Designing a Minibinder against a Microscillaceae Nudix Hydrolase Domain-Containing Protein

A methionine set between two acidic residues on a loop was the landmark of this binding site, offering a hydrophobic foothold on a surface rich in glutamate. It belonged to the target, a Nudix hydrolase domain-containing protein from Microscillaceae.

Target sequence: MPPNFRLKAFCLLLRDNQMLLSKHFDKNRNDYFVRPLGGTVEFQERSEDTLRREINEEIGAEIIEPQLVTVMEDIFDYRGEPYHDVVFLYHAKFADASWYQKDDIVCTEMDGAVFPTYWLSLEEIKENGYRLVPDGLEAVLKNTLLS

Starting binder, 77 residues: GDDDDDDRNRRRIAYLREKLREAIAMLRKAERLRAAANASGDDSAKARALRRYLRYQIQYLQRKIKWIEKAIAEREQ

Predicted starting complex, target first:
């Protein structure tokens, strides 16, 4: 079967101890997971530019000051398909500070799928029973950005 | 060097033009579907949801097209 080998760029956008995450339902696991906004690096695109492009496409926002936090691997099955992701994890800021006041941001993907977003702390993620992806992100946040 | 940088830039522009054509085709299809949904007169919850879904898709594609056009223009300078 064709494996999905992907380069991903994900954006940590922080408001106090909360991060902006899209929420998704995994029907095979029967659970919800949350992840940072971002997407697949395109052919001959630098991951920093992927970040800017994807945030613009998904929510209509501009980001500034992208800083690479780390590179992660995420190897998982989703809806019966295997994935192998290399994730460039960035921290960035909204250019327009009014975005930090929004609690109704909708994330749109290319096929027209729409996902709600939430500003969530690690404690709130746990309280809601959500799975934070990619695996290992919690440890990265505790060691780099929430200390 | 400089010749290699120019070749990479030309390849990137060619790729962006391919993605632009694809996005425009998707946008035109979404617009046609939305027009058909509007013309149907169907005001059911299902029909309203479809129109809302297409509105989001059109918005996404418009942002994507604008981004690609800007990226091409910057590289052609």
């Amino acid at each position: 079967m064709p494996p999905n080998f992907r380069l991903k760029a994900f954006c940590l956008l922080l408001r106090d101890n909360q991060m902006l995450l899209s929420k998704h339902f995994d029907k095979n696991r029967n659970d919800y997971f949350v992840r940072p906004l971002g997407g697949t690096v395109e052919f001959q695109e630098r991951s920093e530019d992927t970040l800017r492009r994807e945030i613009n496409e998904e929510i209509g926002a501009e980001i500034i000051e992208p800083q690479l936090v780390t590179v992660m691997e995420d190897i998982f099955d989703y809806r019966g398909e295997p994935y192998h992701d290399v994730v460039f994890l960035y921290h960035a800021k909204f250019a327009d500070a009014s975005w930090y006041q929004k609690d109704d941001i909708v994330c749109t993907e290319m096929d027209g799928a729409v996902f709600p977003t939430y500003w969530l702390s690690l404690e709130e993620i746990k309280e809601n029973g959500y799975r934070l992806v990619p695996d290992g992100l919690e440890a990265v946040l505790k060691n780099t950005l929430l200390s | 060097g400089d010749d290699d940088d120019d070749d990479r830039n030309r390849r990137r522009i060619a790729y962006l033009r391919e993605k632009l054509r694809e996005a425009i085709a998707m946008l035109r299809k979404a617009e046609r579907l939305r027009a058909a949904a509007n013309a149907s007169g169907d005001d059911s919850a299902k029909a309203r949801a479809l129109r809302r879904y297409l509105r989001y898709q059109i918005q996404y594609l418009q942002r994507k097209i604008k981004w690609i056009e800007k990226a091409i223009a910057e590289r052609e300078q």

All structures and binding effects described here were computed, and experiments would be needed to confirm them.

The binder presented two helices. On the first, Arg12 and Tyr15 met the target loop from Glu42 to Glu45, while Met26 lay against the landmark, target Met110. On the second, Tyr53, Tyr56 and Gln57 covered target residues between Val106 and Val114, and Tyr60, Arg63, Lys64 and Trp67 followed the target helix bearing Glu57. Each mutant was made from the running best, initially this starting design.

Mutant 1. The binder was changed by p.Arg52Tyr, and the predicted result was a large impairment of binding. Binder Arg52, on the second helix, had no lasting target contact, and the mutant could not be placed reliably on the target. The contacts did not explain the loss.

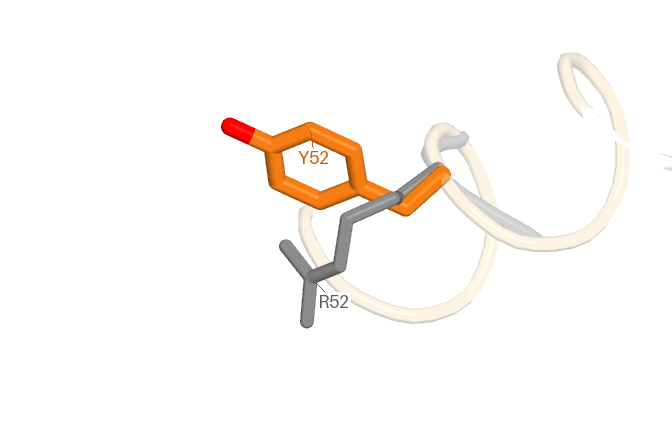
Close-up of p.Arg52Tyr overlaid on the earlier pose, with the old side chain gray and the new one orange; target residues, blue in close-ups, were too distant to draw. Throughout, dashed lines are the polar contacts of just the one model drawn; some don't hold up in repeat predictions, and the text doesn't count them.

Mutant 2. Relative to the running best, p.Gln57Phe seemed to strongly disfavor complex formation in the model. Binder Gln57 had rested against target Asp111 and Gly112, whereas phenylalanine gave no dependable arrangement. A bulky, nonpolar ring probably suited this polar turn less well than a flexible amide.

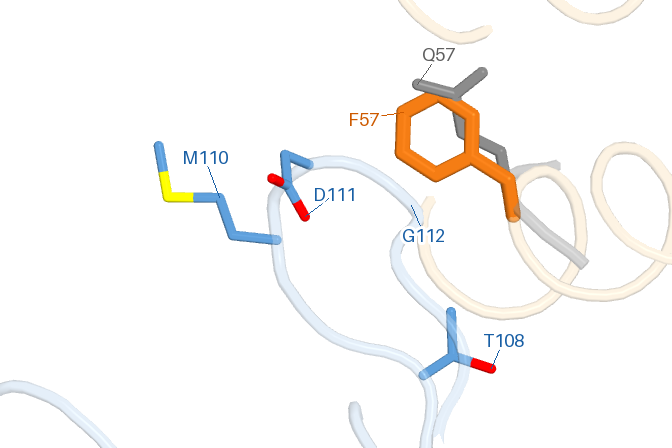
Binder p.Gln57Phe beside target Thr108, Met110, Asp111 and Gly112.

Mutant 3. The p.Arg11Gln + p.Gln57Phe change was predicted to hurt binding. Binder Arg11, on the first helix, had only grazed target Gln44, and the new contacts were uncertain. The loss was smaller than with Phe57 alone, hinting that Gln11 offset some of the damage.

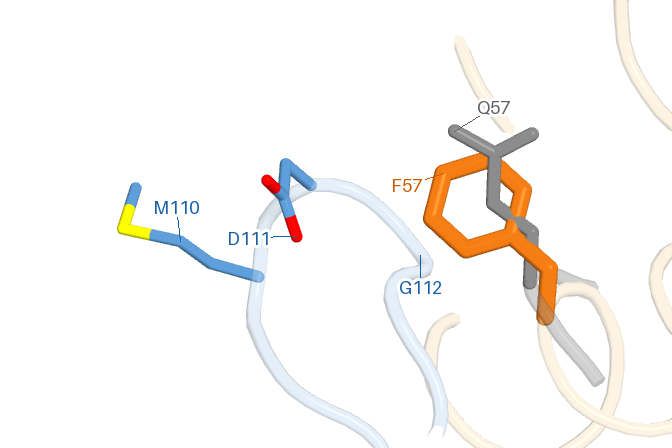
Binder p.Gln57Phe with target Met110, Asp111 and Gly112.

Mutant 4. The binder received p.Arg52Tyr + p.Lys64Arg, and a severe drop in predicted binding followed. Binder Lys64 had formed salt bridges with target Glu42 and Glu57, but the mutant had no trustworthy pose. Since Tyr52 alone had been very damaging, this said little about Arg64.

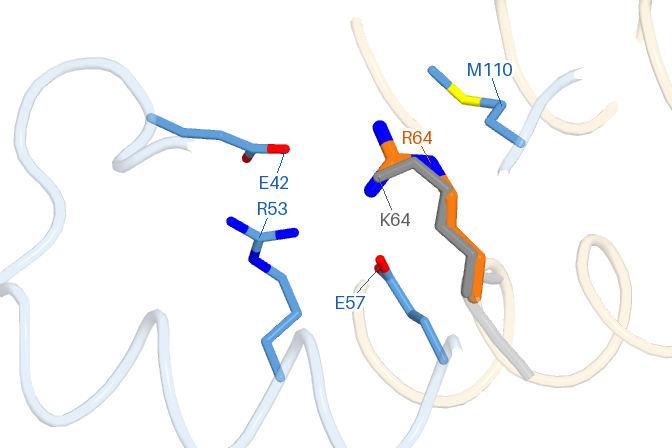
Binder p.Lys64Arg overlaid on the earlier pose, with target Glu42, Arg53, Glu57 and Met110.

Mutant 5. Compared with the running best, p.Leu61Asn + p.Lys64Arg was computed to make complex formation much less favorable. Binder Leu61, on the second helix, had just brushed target Met110, and no clear binding mode remained. Asparagine is a poor helix former and may have unsettled the fold, although neither substitution was tested alone.

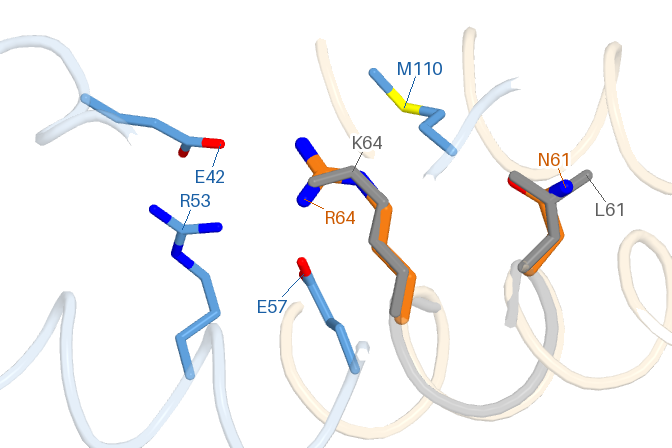
Binder p.Leu61Asn + p.Lys64Arg overlaid on the earlier pose, with target Glu42, Arg53, Glu57 and Met110.

Mutant 6. The p.Asn38Leu change was roughly neutral for predicted binding. Neither side chain at this first-helix position engaged the target consistently, so the added hydrophobic surface apparently found no partner. The substitution was not kept.

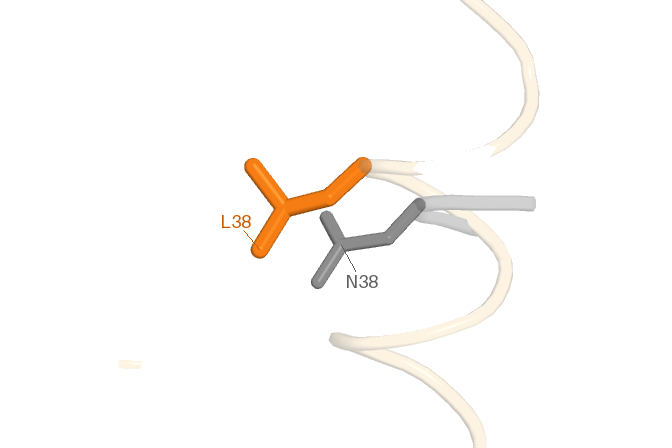
Binder p.Asn38Leu, with no target residue near enough to draw.

Mutant 7. With p.Lys19Tyr introduced, modelled binding was greatly impaired. Binder Lys19, on the first helix, held no persistent target contact, and the tyrosine mutant could not be positioned with confidence. Losing a positive charge near target Glu42 may have mattered, but no direct contact established this.

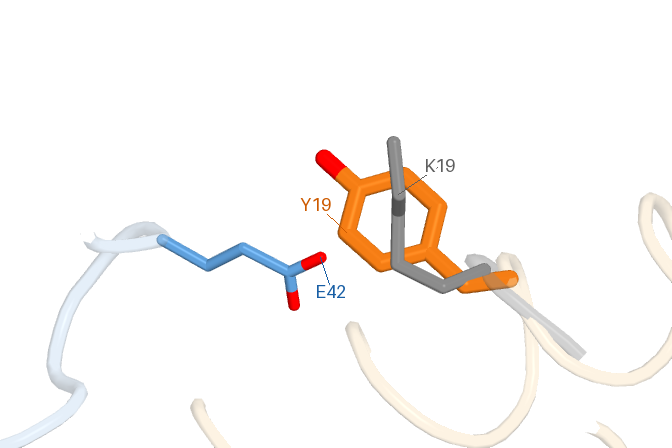
Binder p.Lys19Tyr overlaid on the earlier pose, near target Glu42.

Mutant 8. Against the running best, p.Arg12Thr + p.Trp67Tyr appeared to disfavor the computed complex heavily. Binder Arg12 had made a hydrogen bond to the backbone of target Phe43 and a salt bridge to Glu45, while binder Trp67 lay across target Arg52, Arg53 and Asn56. The new geometry was unresolved. Smaller side chains could have weakened either end of the interface, and their effects could not be separated.

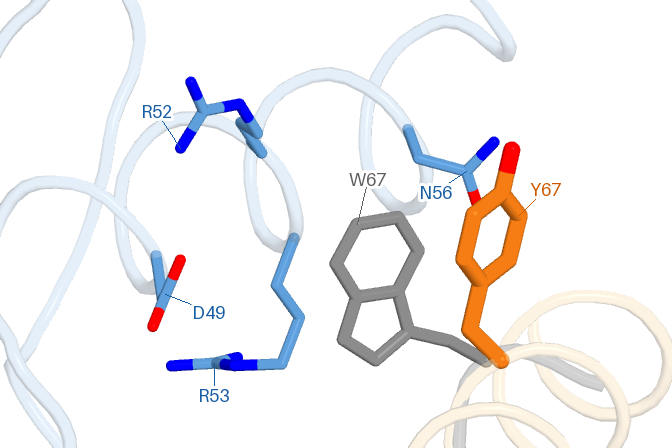
Binder p.Trp67Tyr overlaid on the earlier pose, with target Asp49, Arg52, Arg53 and Asn56.

Mutant 9. The p.Arg11Pro change badly hurt predicted binding. Binder Arg11 had scarcely reached target Gln44, yet proline left no convincing complex. Lacking a backbone amide hydrogen, proline probably distorted the helix that presented binder Arg12 and Tyr15.

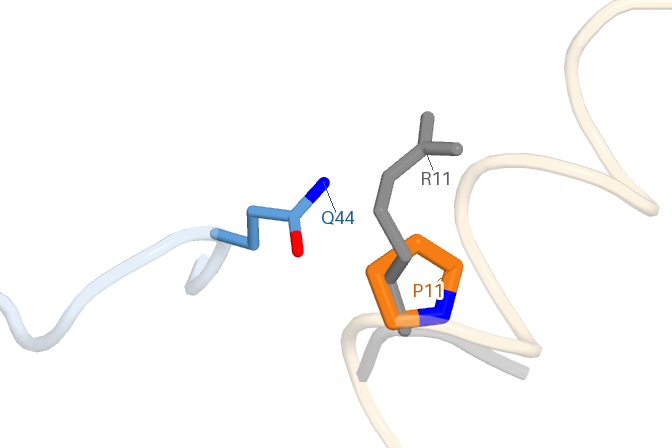
Binder p.Arg11Pro overlaid on the earlier pose, near target Gln44.

Mutant 10. The binder was altered by p.Arg11His + p.Gln57Ser, and the expected consequence was much weaker binding. No reliable contacts emerged for either new residue. Serine may have been too short to reach target Asp111 and Gly112 as glutamine had, though His11 could also have contributed.

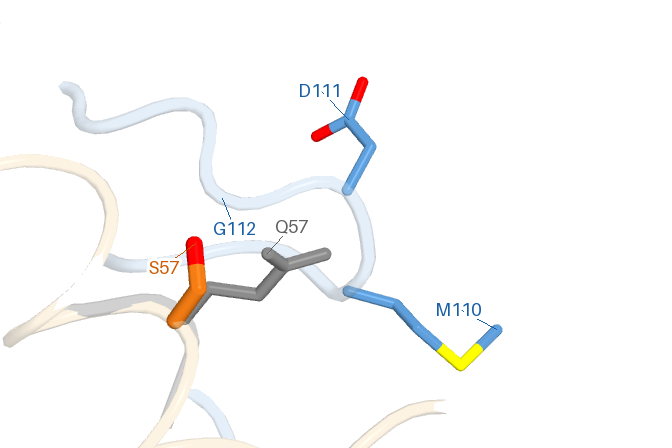
Binder p.Gln57Ser overlaid on the earlier pose, with target Met110, Asp111 and Gly112.

Mutant 11. Relative to the running best, p.Arg63His was predicted to disfavor association sharply. Binder Arg63 had hydrogen-bonded to the backbone of target Asn56 and Glu57, near the end of their helix, where exposed carbonyls suit a positive donor. The mutant's placement was uncertain, plausibly because histidine is shorter and mostly uncharged.

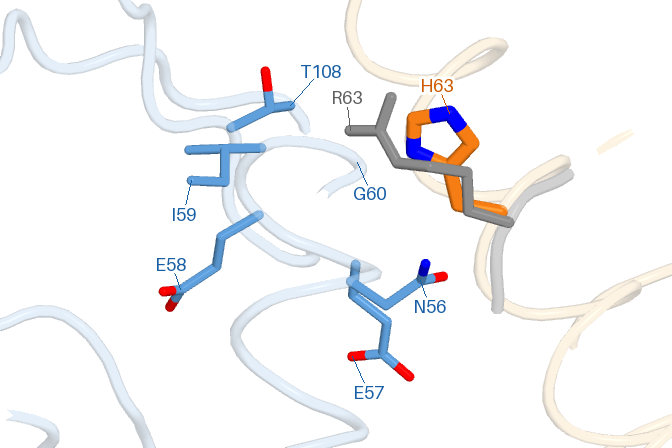
Binder p.Arg63His with target Asn56 through Gly60 and Thr108.

Mutant 12. The p.Tyr53Phe + p.Lys64Ile change was highly detrimental to modelled binding. It removed the hydroxyl of binder Tyr53, a residue hydrogen-bonded to the backbone of target Asp111, and the charge that paired with target Glu42 and Glu57. No credible pose remained. Losing the salt bridges was a likely cause, but the pair did not isolate it.

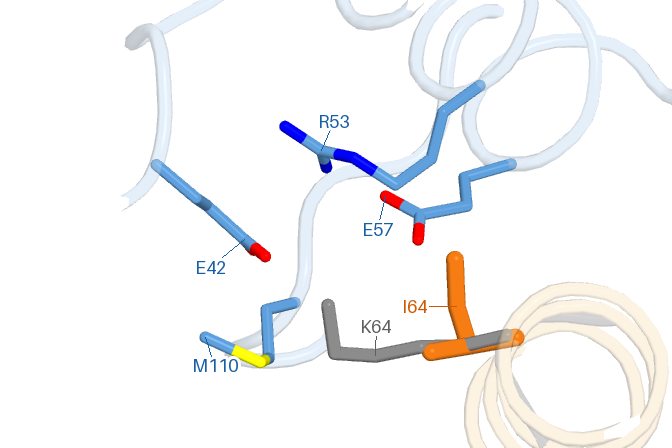
Binder p.Lys64Ile overlaid on the earlier pose, with target Glu42, Arg53, Glu57 and Met110.

Mutant 13. After p.Lys19Glu + p.Gln57His, computed binding fell steeply. The mutant's contacts could not be assigned. Binder Glu19 may have been repelled by the acidic surface, or the histidine ring may have fitted poorly where glutamine had met target Asp111 and Gly112.

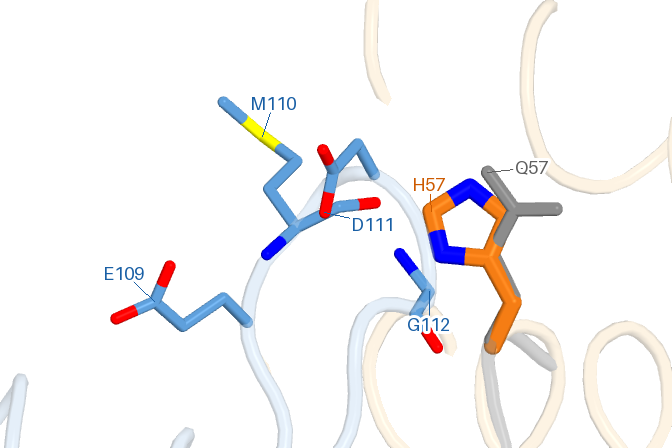
Binder p.Gln57His overlaid on the earlier pose, with target Glu109 through Gly112.

Mutant 14. Compared with the running best, p.Arg11Gln + p.Lys64Arg seemed to favor complex formation in the model. Binder Gln11 had no regular target contact at this stage. Arg64 kept lysine's salt bridges to target Glu42 and Glu57, its packing against Glu57 and Met110, and its closeness to the like-charged target Arg53. The broader guanidinium group may have spanned the two carboxylates better, but neither substitution could take sole credit. Both entered the running best.

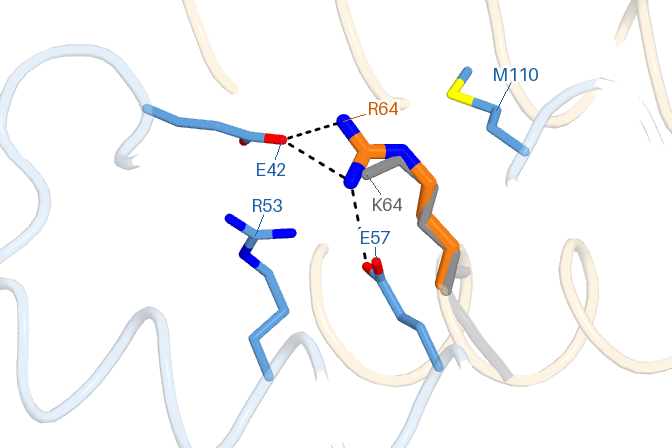
Binder p.Lys64Arg with target Glu42, Arg53, Glu57 and Met110.

Mutant 15. The p.Asp42Ser change made little difference to expected binding. This binder loop position had no sustained contact with the target before or after, and the running best retained aspartate.

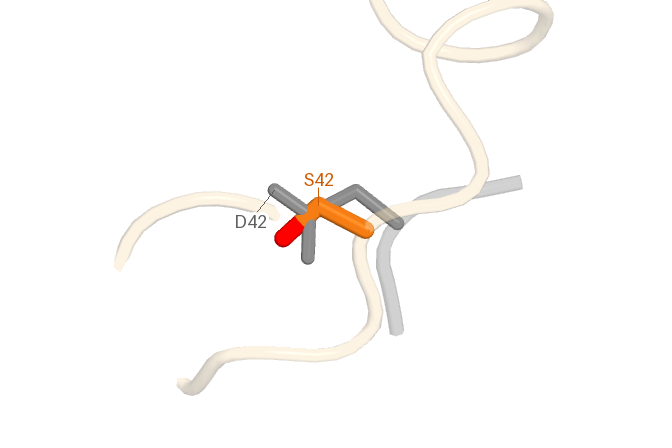
Binder p.Asp42Ser, with no target residue within drawing range.

Mutant 16. The binder was changed by p.Leu33Asp + p.Gln57Phe, and predicted binding was impaired. First-helix position 33 stayed off the interface, while binder Phe57 touched target Gly112 but no longer Asp111. Binder Tyr53 lost its hydrogen bond to target Asp111, although binder Tyr53, Tyr60 and Arg63 gained contacts with target Val114, Met110 and Asn56, respectively. The result agreed with the earlier Phe57 mutants, though Asp33 might also have destabilized its helix. Neither was kept.

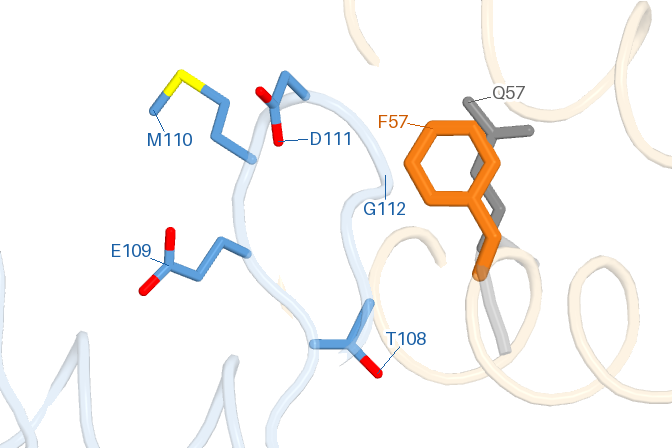
Binder p.Gln57Phe with target Thr108 through Gly112.

Mutant 17. Relative to the running best, p.Asp2Tyr + p.Ala49Glu was computed to favor association. Binder position 2, in the N-terminal loop, and position 49, on the second helix, made no stable target contacts in either form, so the gain went unexplained. Both substitutions were carried forward.

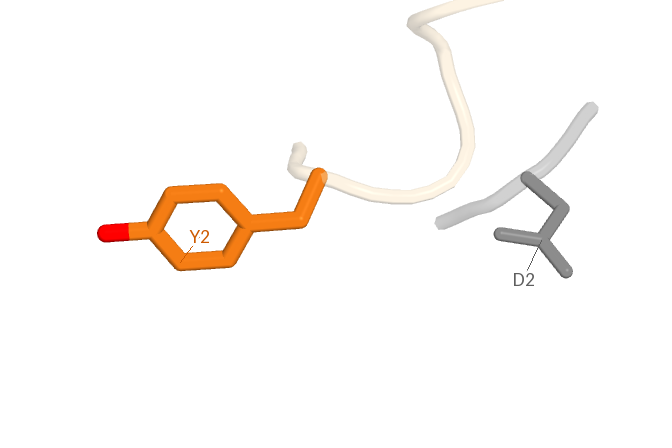
Binder p.Asp2Tyr, with the old binder overlaid on the new pose and no target residue close enough to show.

Mutant 18. The p.Tyr53Gln change helped predicted binding. Binder Tyr53 had hydrogen-bonded to the backbone of target Asp111 and leaned on Gly112, whereas glutamine only skimmed target Gly112 and Val114. That bond was apparently dispensable, though the lighter contact did not itself account for the gain. The substitution was kept.

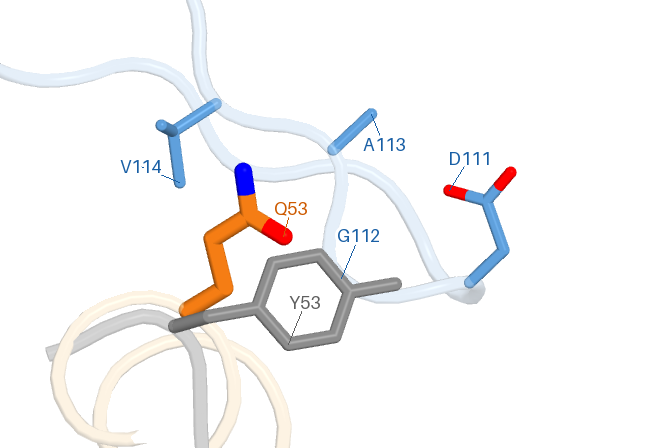
Binder p.Tyr53Gln with target Asp111, Gly112, Ala113 and Val114.

The best design overall carried p.Asp2Tyr + p.Arg11Gln + p.Ala49Glu + p.Tyr53Gln + p.Lys64Arg and was predicted to bind far better than the start. In its confidently modelled interface, binder Gln11 hydrogen-bonded to target Gln44, and binder Gln57 to the backbone of target Met110.

Final sequence: GYDDDDDRNRQRIAYLREKLREAIAMLRKAERLRAAANASGDDSAKARELRRQLRYQIQYLQRRIKWIEKAIAEREQ

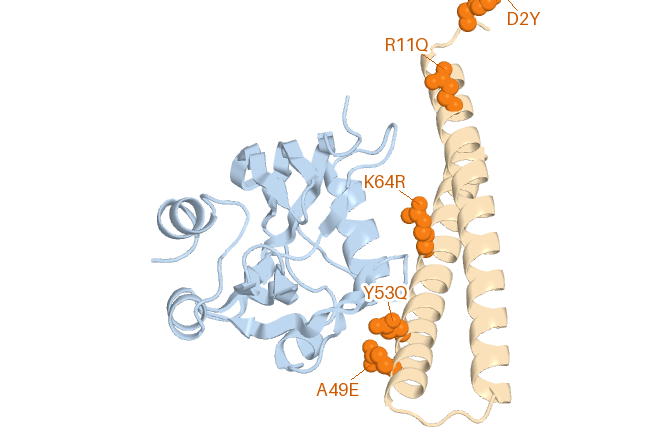
The whole final complex, with the target pale blue, the binder pale orange and side chains differing from the start as orange spheres.

Taken together, the predictions favored long, positive side chains facing the target's acidic center: binder Arg63 for the backbone of target Asn56 and Glu57, and binder Arg64 between target Glu42 and Glu57. At the target's methionine loop they favored flexible amides, with glutamine preferred to phenylalanine at binder position 57 and to tyrosine at 53.

Hydrophobic and aromatic residues completed the modelled interface. Binder Met26 and Tyr60 covered target Met110, binder Tyr56 met target Val106, Thr108 and Val114, and binder Tyr15 lay on target Glu42 and Phe43, although none of these was varied. Binder Arg12 and Trp67 held the edges and were replaced only together, at a heavy predicted cost.

The predictions argued against proline within the first helix, histidine at binder position 63 and, less directly, loss of the charge at 64. They also disfavored tyrosine in place of binder Lys19 or Arg52, so a residue without a lasting target contact was not necessarily free to change.